Researcher: The starting design is a 91-residue minibinder against a bacterial chitin-binding type-2 domain-containing protein.

Target: MEDFWEGKTPCWIILGCSKYVYLNCPAYQNREKPCWEHESTQCEKLIGIKKECKDCKVFSLYYKFSDKF

Starting design: SMKKFLANISVDGVVFRAEIIVDKDDYIVKILDVKKKDKALAQSIMMNLNKVAKLYVEDPKMTPEEMFKLMKKEIKKDLGAKVEITWRLLN

Structure prediction before any mutation:
């Protein structure tokens, strides 16, 4: 089973996302890809941050672990 | 029952508007109209608002006044900044 977040702190924990927010977020629903590889994440809807840019703490912390793409 | 707040949050003179929705089980924080240059700061504000909103939902004795006072304290502590918050209950 592939889990990008294994051994890491998931983005929804880092950002403090509520149950309603993360349960409806594709990053939680499909853990094999990091949040910046999903479309229409709750973070983008709530504050307009694209996870692949330098302004996102989660992207900056874990981007290097996404080399299988 | 559900409560919806609208807040103006000033961090060293940069103003953010936030919608905060809480009920007995959960919370939602949305930061409105964030300019591109302020997105990292908005993420930090959202993280602190989420932290305190969770405490509010979990503590039946906490009032909205106490929630926003703690939000100001936590943002100030996290960012080392001058923080002011004004807020109102919408419903």

How does it sit?

Modeller: All structures and outcomes here are computed, not measured. The binder's third strand meets target Gly16, Ser18, Tyr20 and Leu46, while its first helix covers target Leu15, Ile47 and Ile49.

Researcher: True or false: Y27T with V29W strengthens binding.

Modeller: False; predicted binding gets far weaker. On the third strand, binder Tyr27 hydrogen-bonds to target Gly16 and Ser18, and binder Val29 grazes target Leu46. The mutant cannot be placed reliably, so its contacts are unknown.

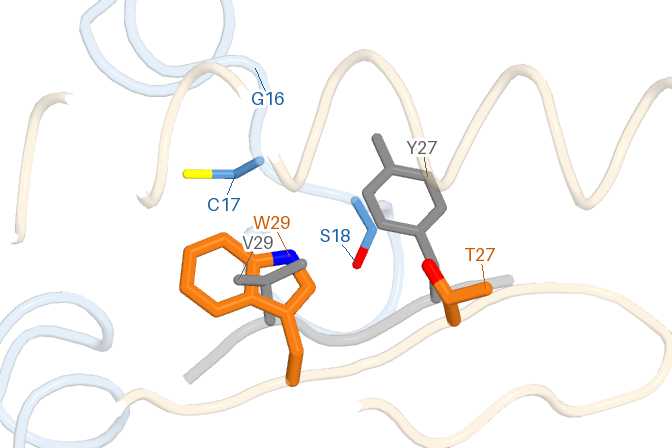
Y27T and V29W near target Gly16 and Ser18, with old side chains gray, new ones orange and target residues blue. Each close-up shows one of several predicted models, with close polar atoms joined by dashes; only those that persist from model to model count as bonds in the text.

Researcher: Tag D26G with I31F: better, worse or tie.

Modeller: Better, as predicted, so both third-strand mutations carry forward. Binder Phe31 keeps the backbone hydrogen bond to target Leu46 and adds packing against Ile47, plausibly burying more hydrophobic surface. Binder Gly26 loses aspartate's hydrogen bond to target Tyr20, but binder Asp23 gains one.

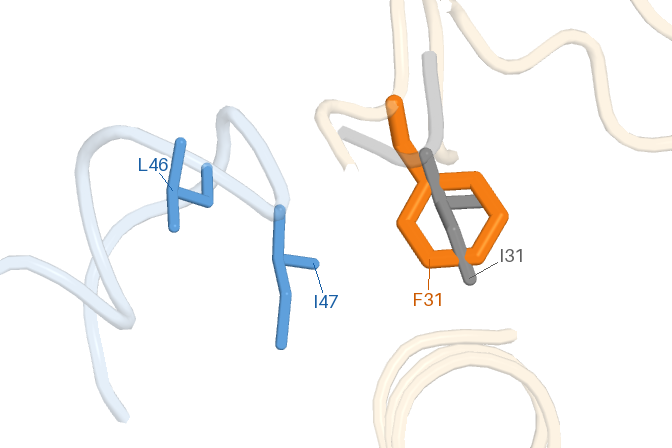
I31F beside target Leu46 and Ile47.

Researcher: Could I28M with V34L weaken the interaction?

Modeller: Yes, a large weakening is predicted. Binder Met28 keeps the strand's contacts with target Tyr20 and Val21 and adds Leu46, while the binder's loop residue 34 still meets target Ile47. These contacts don't explain the loss.

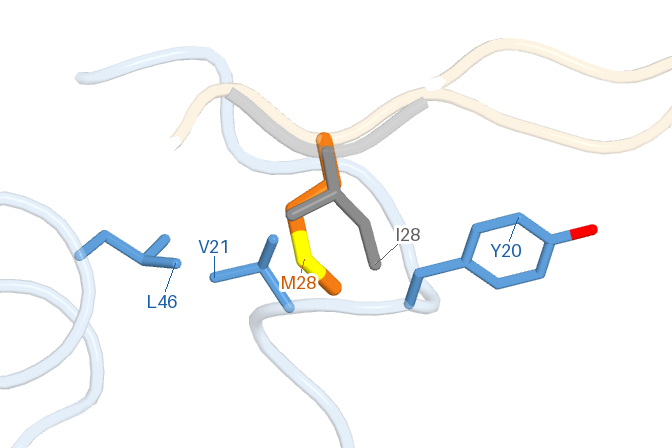
I28M among target Tyr20, Val21 and Leu46.

Researcher: Following K39Y and Q43R, how does the binder compare with the best design so far?

Modeller: It is predicted to bind far better, and both first-helix mutations stay. Binder Tyr39 keeps lysine's contacts with target Ile49, Lys51 and Glu52 and adds Ile47. Binder Arg43 still meets target Leu15 and adds Ile47 and Cys56. Each gives up a hydrogen bond to the target's backbone, so broader packing seems to outweigh those bonds.

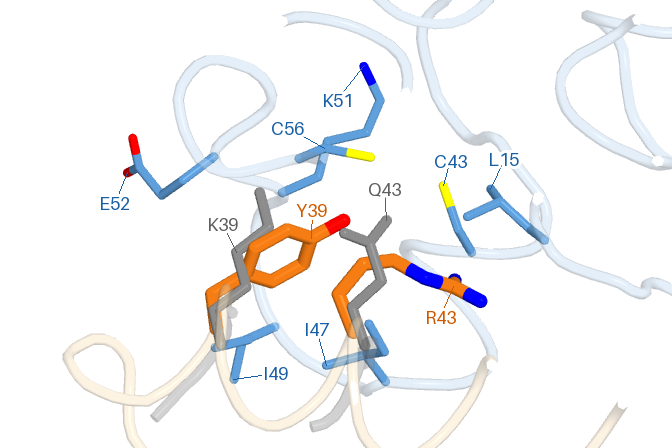
K39Y and Q43R with target Leu15, Ile47, Ile49 and Cys56.

Researcher: True or false: M67L with L89R strengthens binding.

Modeller: False; modelled binding is essentially unchanged, and neither is kept. Binder positions 67, on the second helix, and 89, on the fourth strand, have no lasting target contact before or after.

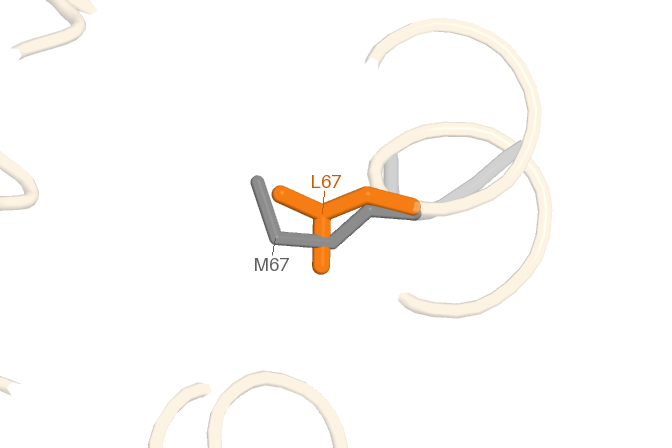
M67L, with no target residue close enough to draw.

Researcher: Is Y27Q with I28L better, worse or a tie?

Modeller: Worse, by prediction. Binder Gln27 keeps both hydrogen bonds but loses tyrosine's packing against target Ser18, while binder Leu28 trades target Tyr20 for Leu46. Either loss could matter.

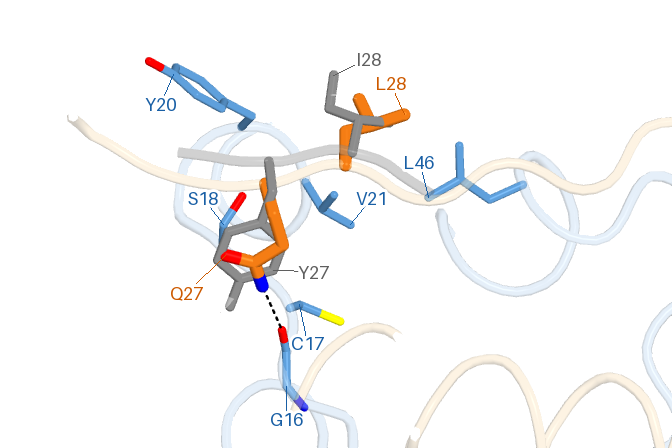
Y27Q and I28L near target Ser18, Tyr20, Val21 and Leu46.

Researcher: Could V34D with Y39R weaken the interaction?

Modeller: Yes, predicted binding falls sharply. Binder Asp34 loses valine's contacts with target Ile47 and Ile49, and binder Arg39 loses target Ile47 and Lys51. Charged groups probably suit this hydrophobic patch poorly.

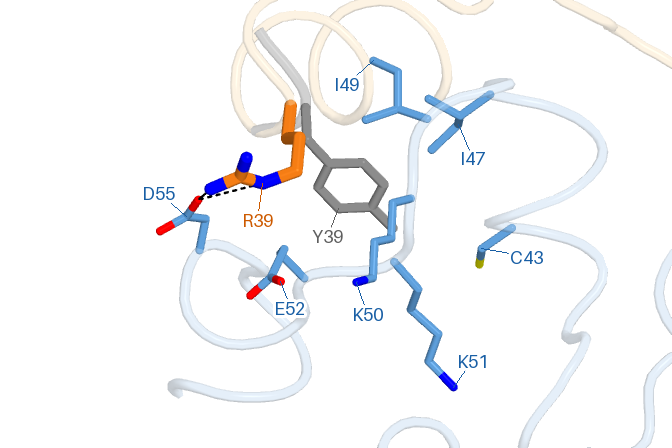
Y39R near target Ile47, Ile49, Lys51 and Glu52.

Researcher: Following F31G and A42S, how does the design compare?

Modeller: It is expected to bind worse than the best design so far. Binder Gly31 keeps its backbone hydrogen bond, but both it and Val34 lose contact with target Ile47, perhaps leaving that side chain exposed. Binder Ser42, on the first helix, only skims the target, as alanine does.

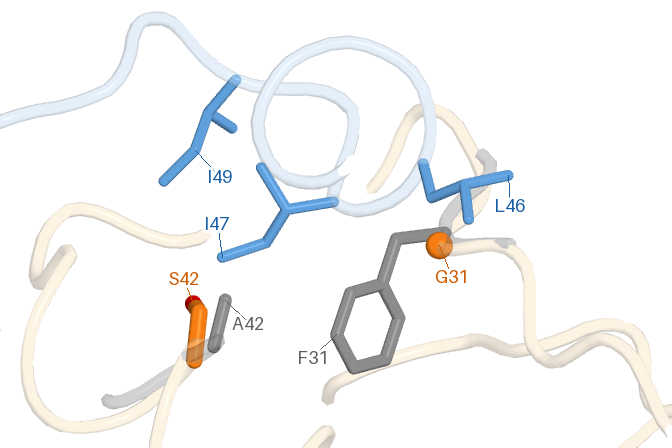
F31G and A42S beside target Leu46, Ile47 and Ile49.

Researcher: True or false: D23Y with D25M strengthens binding.

Modeller: False; computed binding gets weaker. On the second strand, binder Tyr23 still rests against target Tyr20 but lacks aspartate's hydrogen bond, a possible cause. The binder's loop residue 25 only brushes that tyrosine either way.

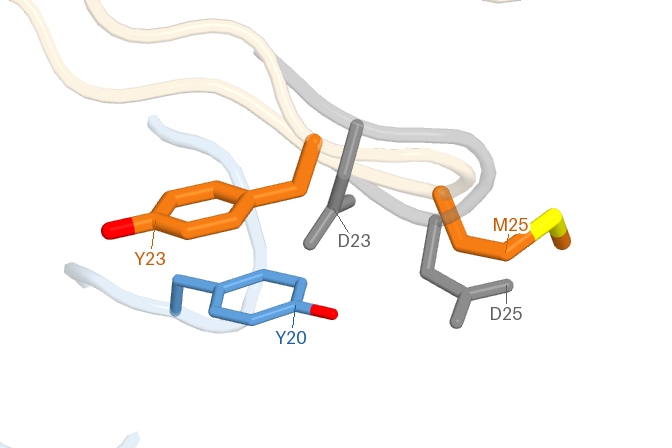
D23Y and D25M beside target Tyr20.

Researcher: Tag D25P with F31E: better, worse or tie.

Modeller: Far worse in the predictions, with no dependable bound arrangement. Glutamate would put a charge where binder Phe31 covers target Ile47, and proline might distort the binder loop near target Tyr20.

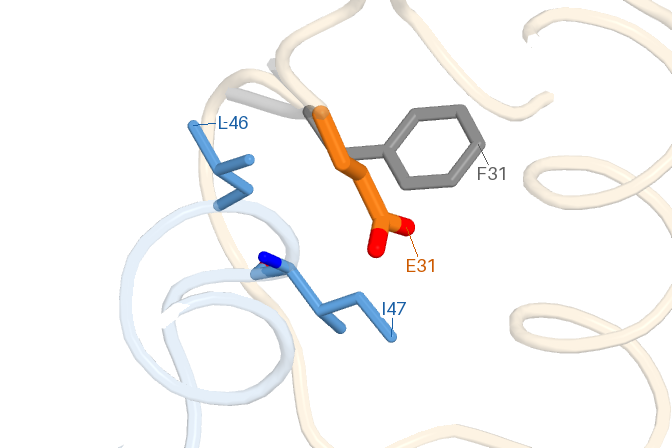
F31E laid onto the earlier design's pose, beside target Leu46 and Ile47.

Researcher: Could K30L with D78E weaken the interaction?

Modeller: Unlikely; predicted binding stays similar, and neither is kept. Binder Leu30, on the third strand, lies against target Leu46 as lysine does. On the second helix, binder Glu78 loses aspartate's salt bridge to target Lys57, which suggests that bridge is dispensable.

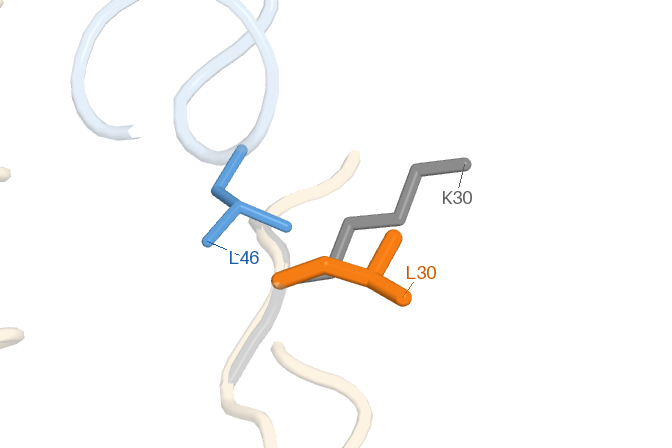
K30L beside target Leu46.

Researcher: Following F31L and Y39F, how does binding compare with the best design so far?

Modeller: It is modelled as worse. Both positions keep their partners, while binder Met47 shifts from target Lys57 to Ile14. The contacts offer no clear explanation.

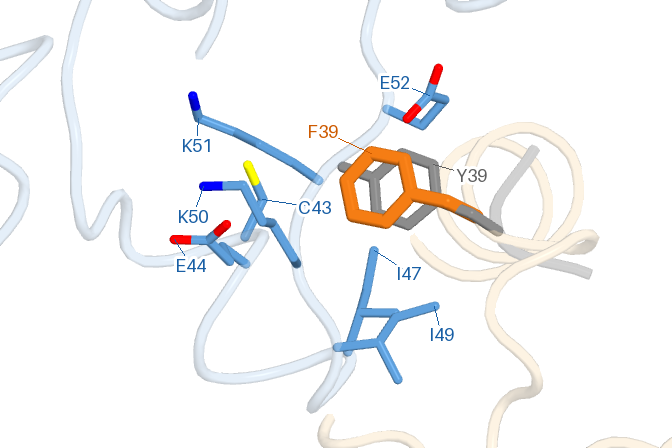
Y39F among target Ile47, Ile49, Lys51 and Glu52.

Researcher: True or false: Y27L with Y39W strengthens binding.

Modeller: False; it is predicted to be much weaker. Binder Leu27 loses the hydrogen bond to target Gly16 and the packing against Ser18, and binder Ile28 loses target Val21. Binder Trp39 adds target Cys56, though its bulk may carry a cost too.

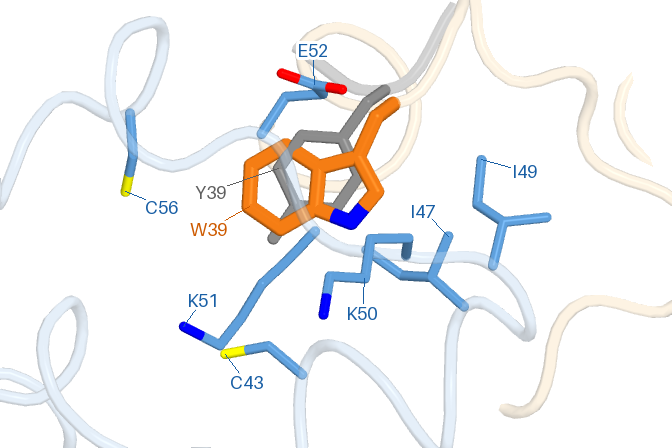
Y39W near target Ile47, Ile49 and Cys56.

Researcher: Better, worse or tie for Y27T with V34I?

Modeller: Far worse, as computed, and no trustworthy placement emerges. Isoleucine only modestly enlarges binder Val34 beside target Ile47 and Ile49. Both designs with Y27T fare alike, suggesting that short, branched threonine cannot replace tyrosine against target Gly16 and Ser18, though neither isolates it.

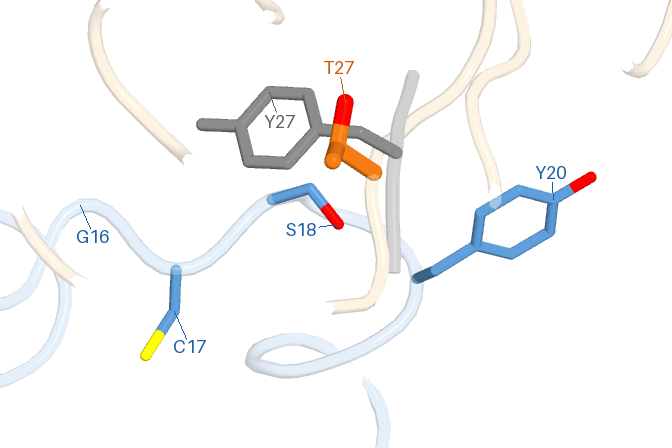
Y27T near target Gly16, Ser18 and Tyr20.

Researcher: Could D23Y with N50D weaken the interaction?

Modeller: Yes, severely in the prediction, which leaves the complex uncertain. Binder Asn50, on the first helix, hydrogen-bonds to the backbone of target Leu15 and sits against Gly16. Aspartate lacks the amide's hydrogen-bond donor, which may compound any cost of D23Y at target Tyr20.

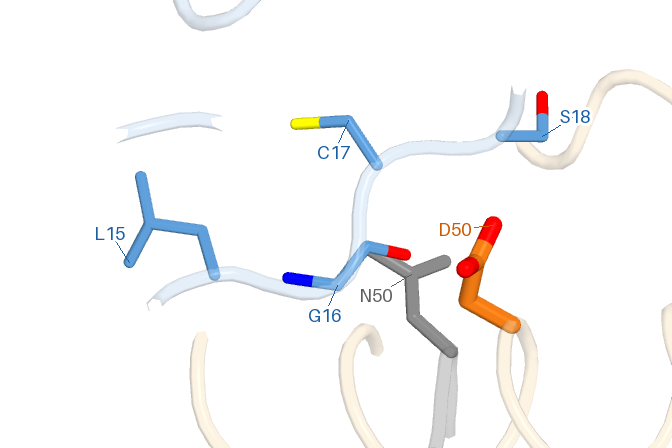
N50D beside target Leu15 and Gly16.

Researcher: Following F31N and N50M, how does the design compare?

Modeller: It is expected to bind far worse than the best design so far, and its position is unresolved. Binder Asn31 would offer a polar group to target Ile47, while binder Met50 could not supply asparagine's hydrogen bond to target Leu15. Either could be responsible.

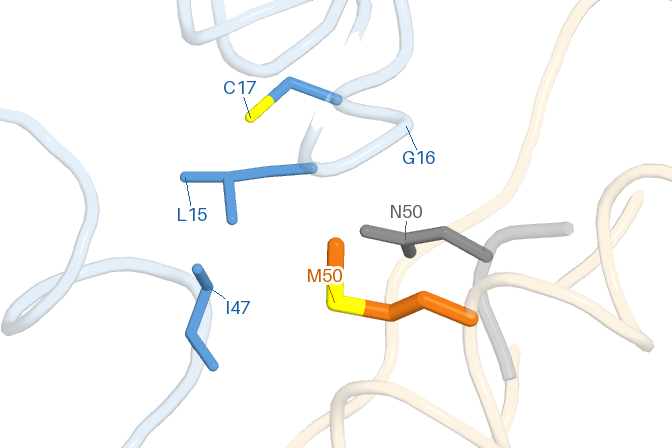
N50M near target Leu15, Gly16 and Ile47.

Researcher: Which design is best overall?

Modeller: The one carrying D26G, I31F, K39Y and Q43R. Its interface is confidently modelled, and it is predicted to bind far better than the start.

Its sequence: SMKKFLANISVDGVVFRAEIIVDKDGYIVKFLDVKKKDYALARSIMMNLNKVAKLYVEDPKMTPEEMFKLMKKEIKKDLGAKVEITWRLLN

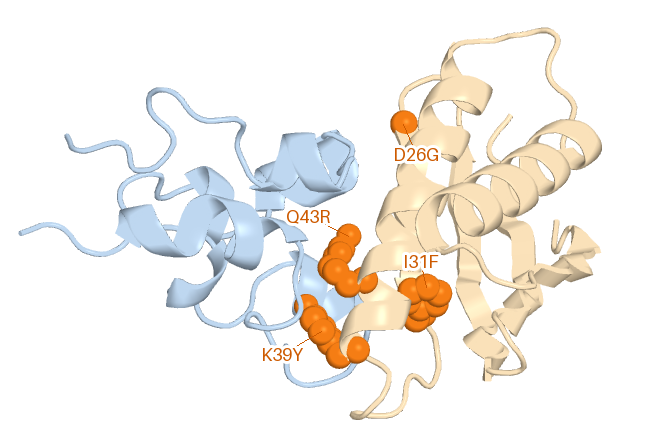
The whole final complex, target pale blue and binder pale orange, with side chains that differ from the start as orange spheres.

Researcher: What does this target want from a binder?

Modeller: The mutations come in pairs, so individual roles are inferred. The predictions favor covering the target's hydrophobic Ile47 and Ile49 patch with aromatic Phe31 and Tyr39 and compact Val34, while the binder's long Arg43 spans target Leu15, Ile47 and Cys56. Around that patch, they favor side chains that both pack and hydrogen-bond: binder Tyr27 at target Gly16 and Ser18, binder Asn50 at target Leu15 and Gly16, and binder Asp23 at target Tyr20.

On the binder, they disfavor glycine or polar residues at 31, charges at 34 and 39, and replacing Tyr27 or Asn50. Even conservative pairs involving Ile28, Phe31, Val34 or Tyr39 lower predicted binding, so keeping the same contacts does not guarantee an equally good fit.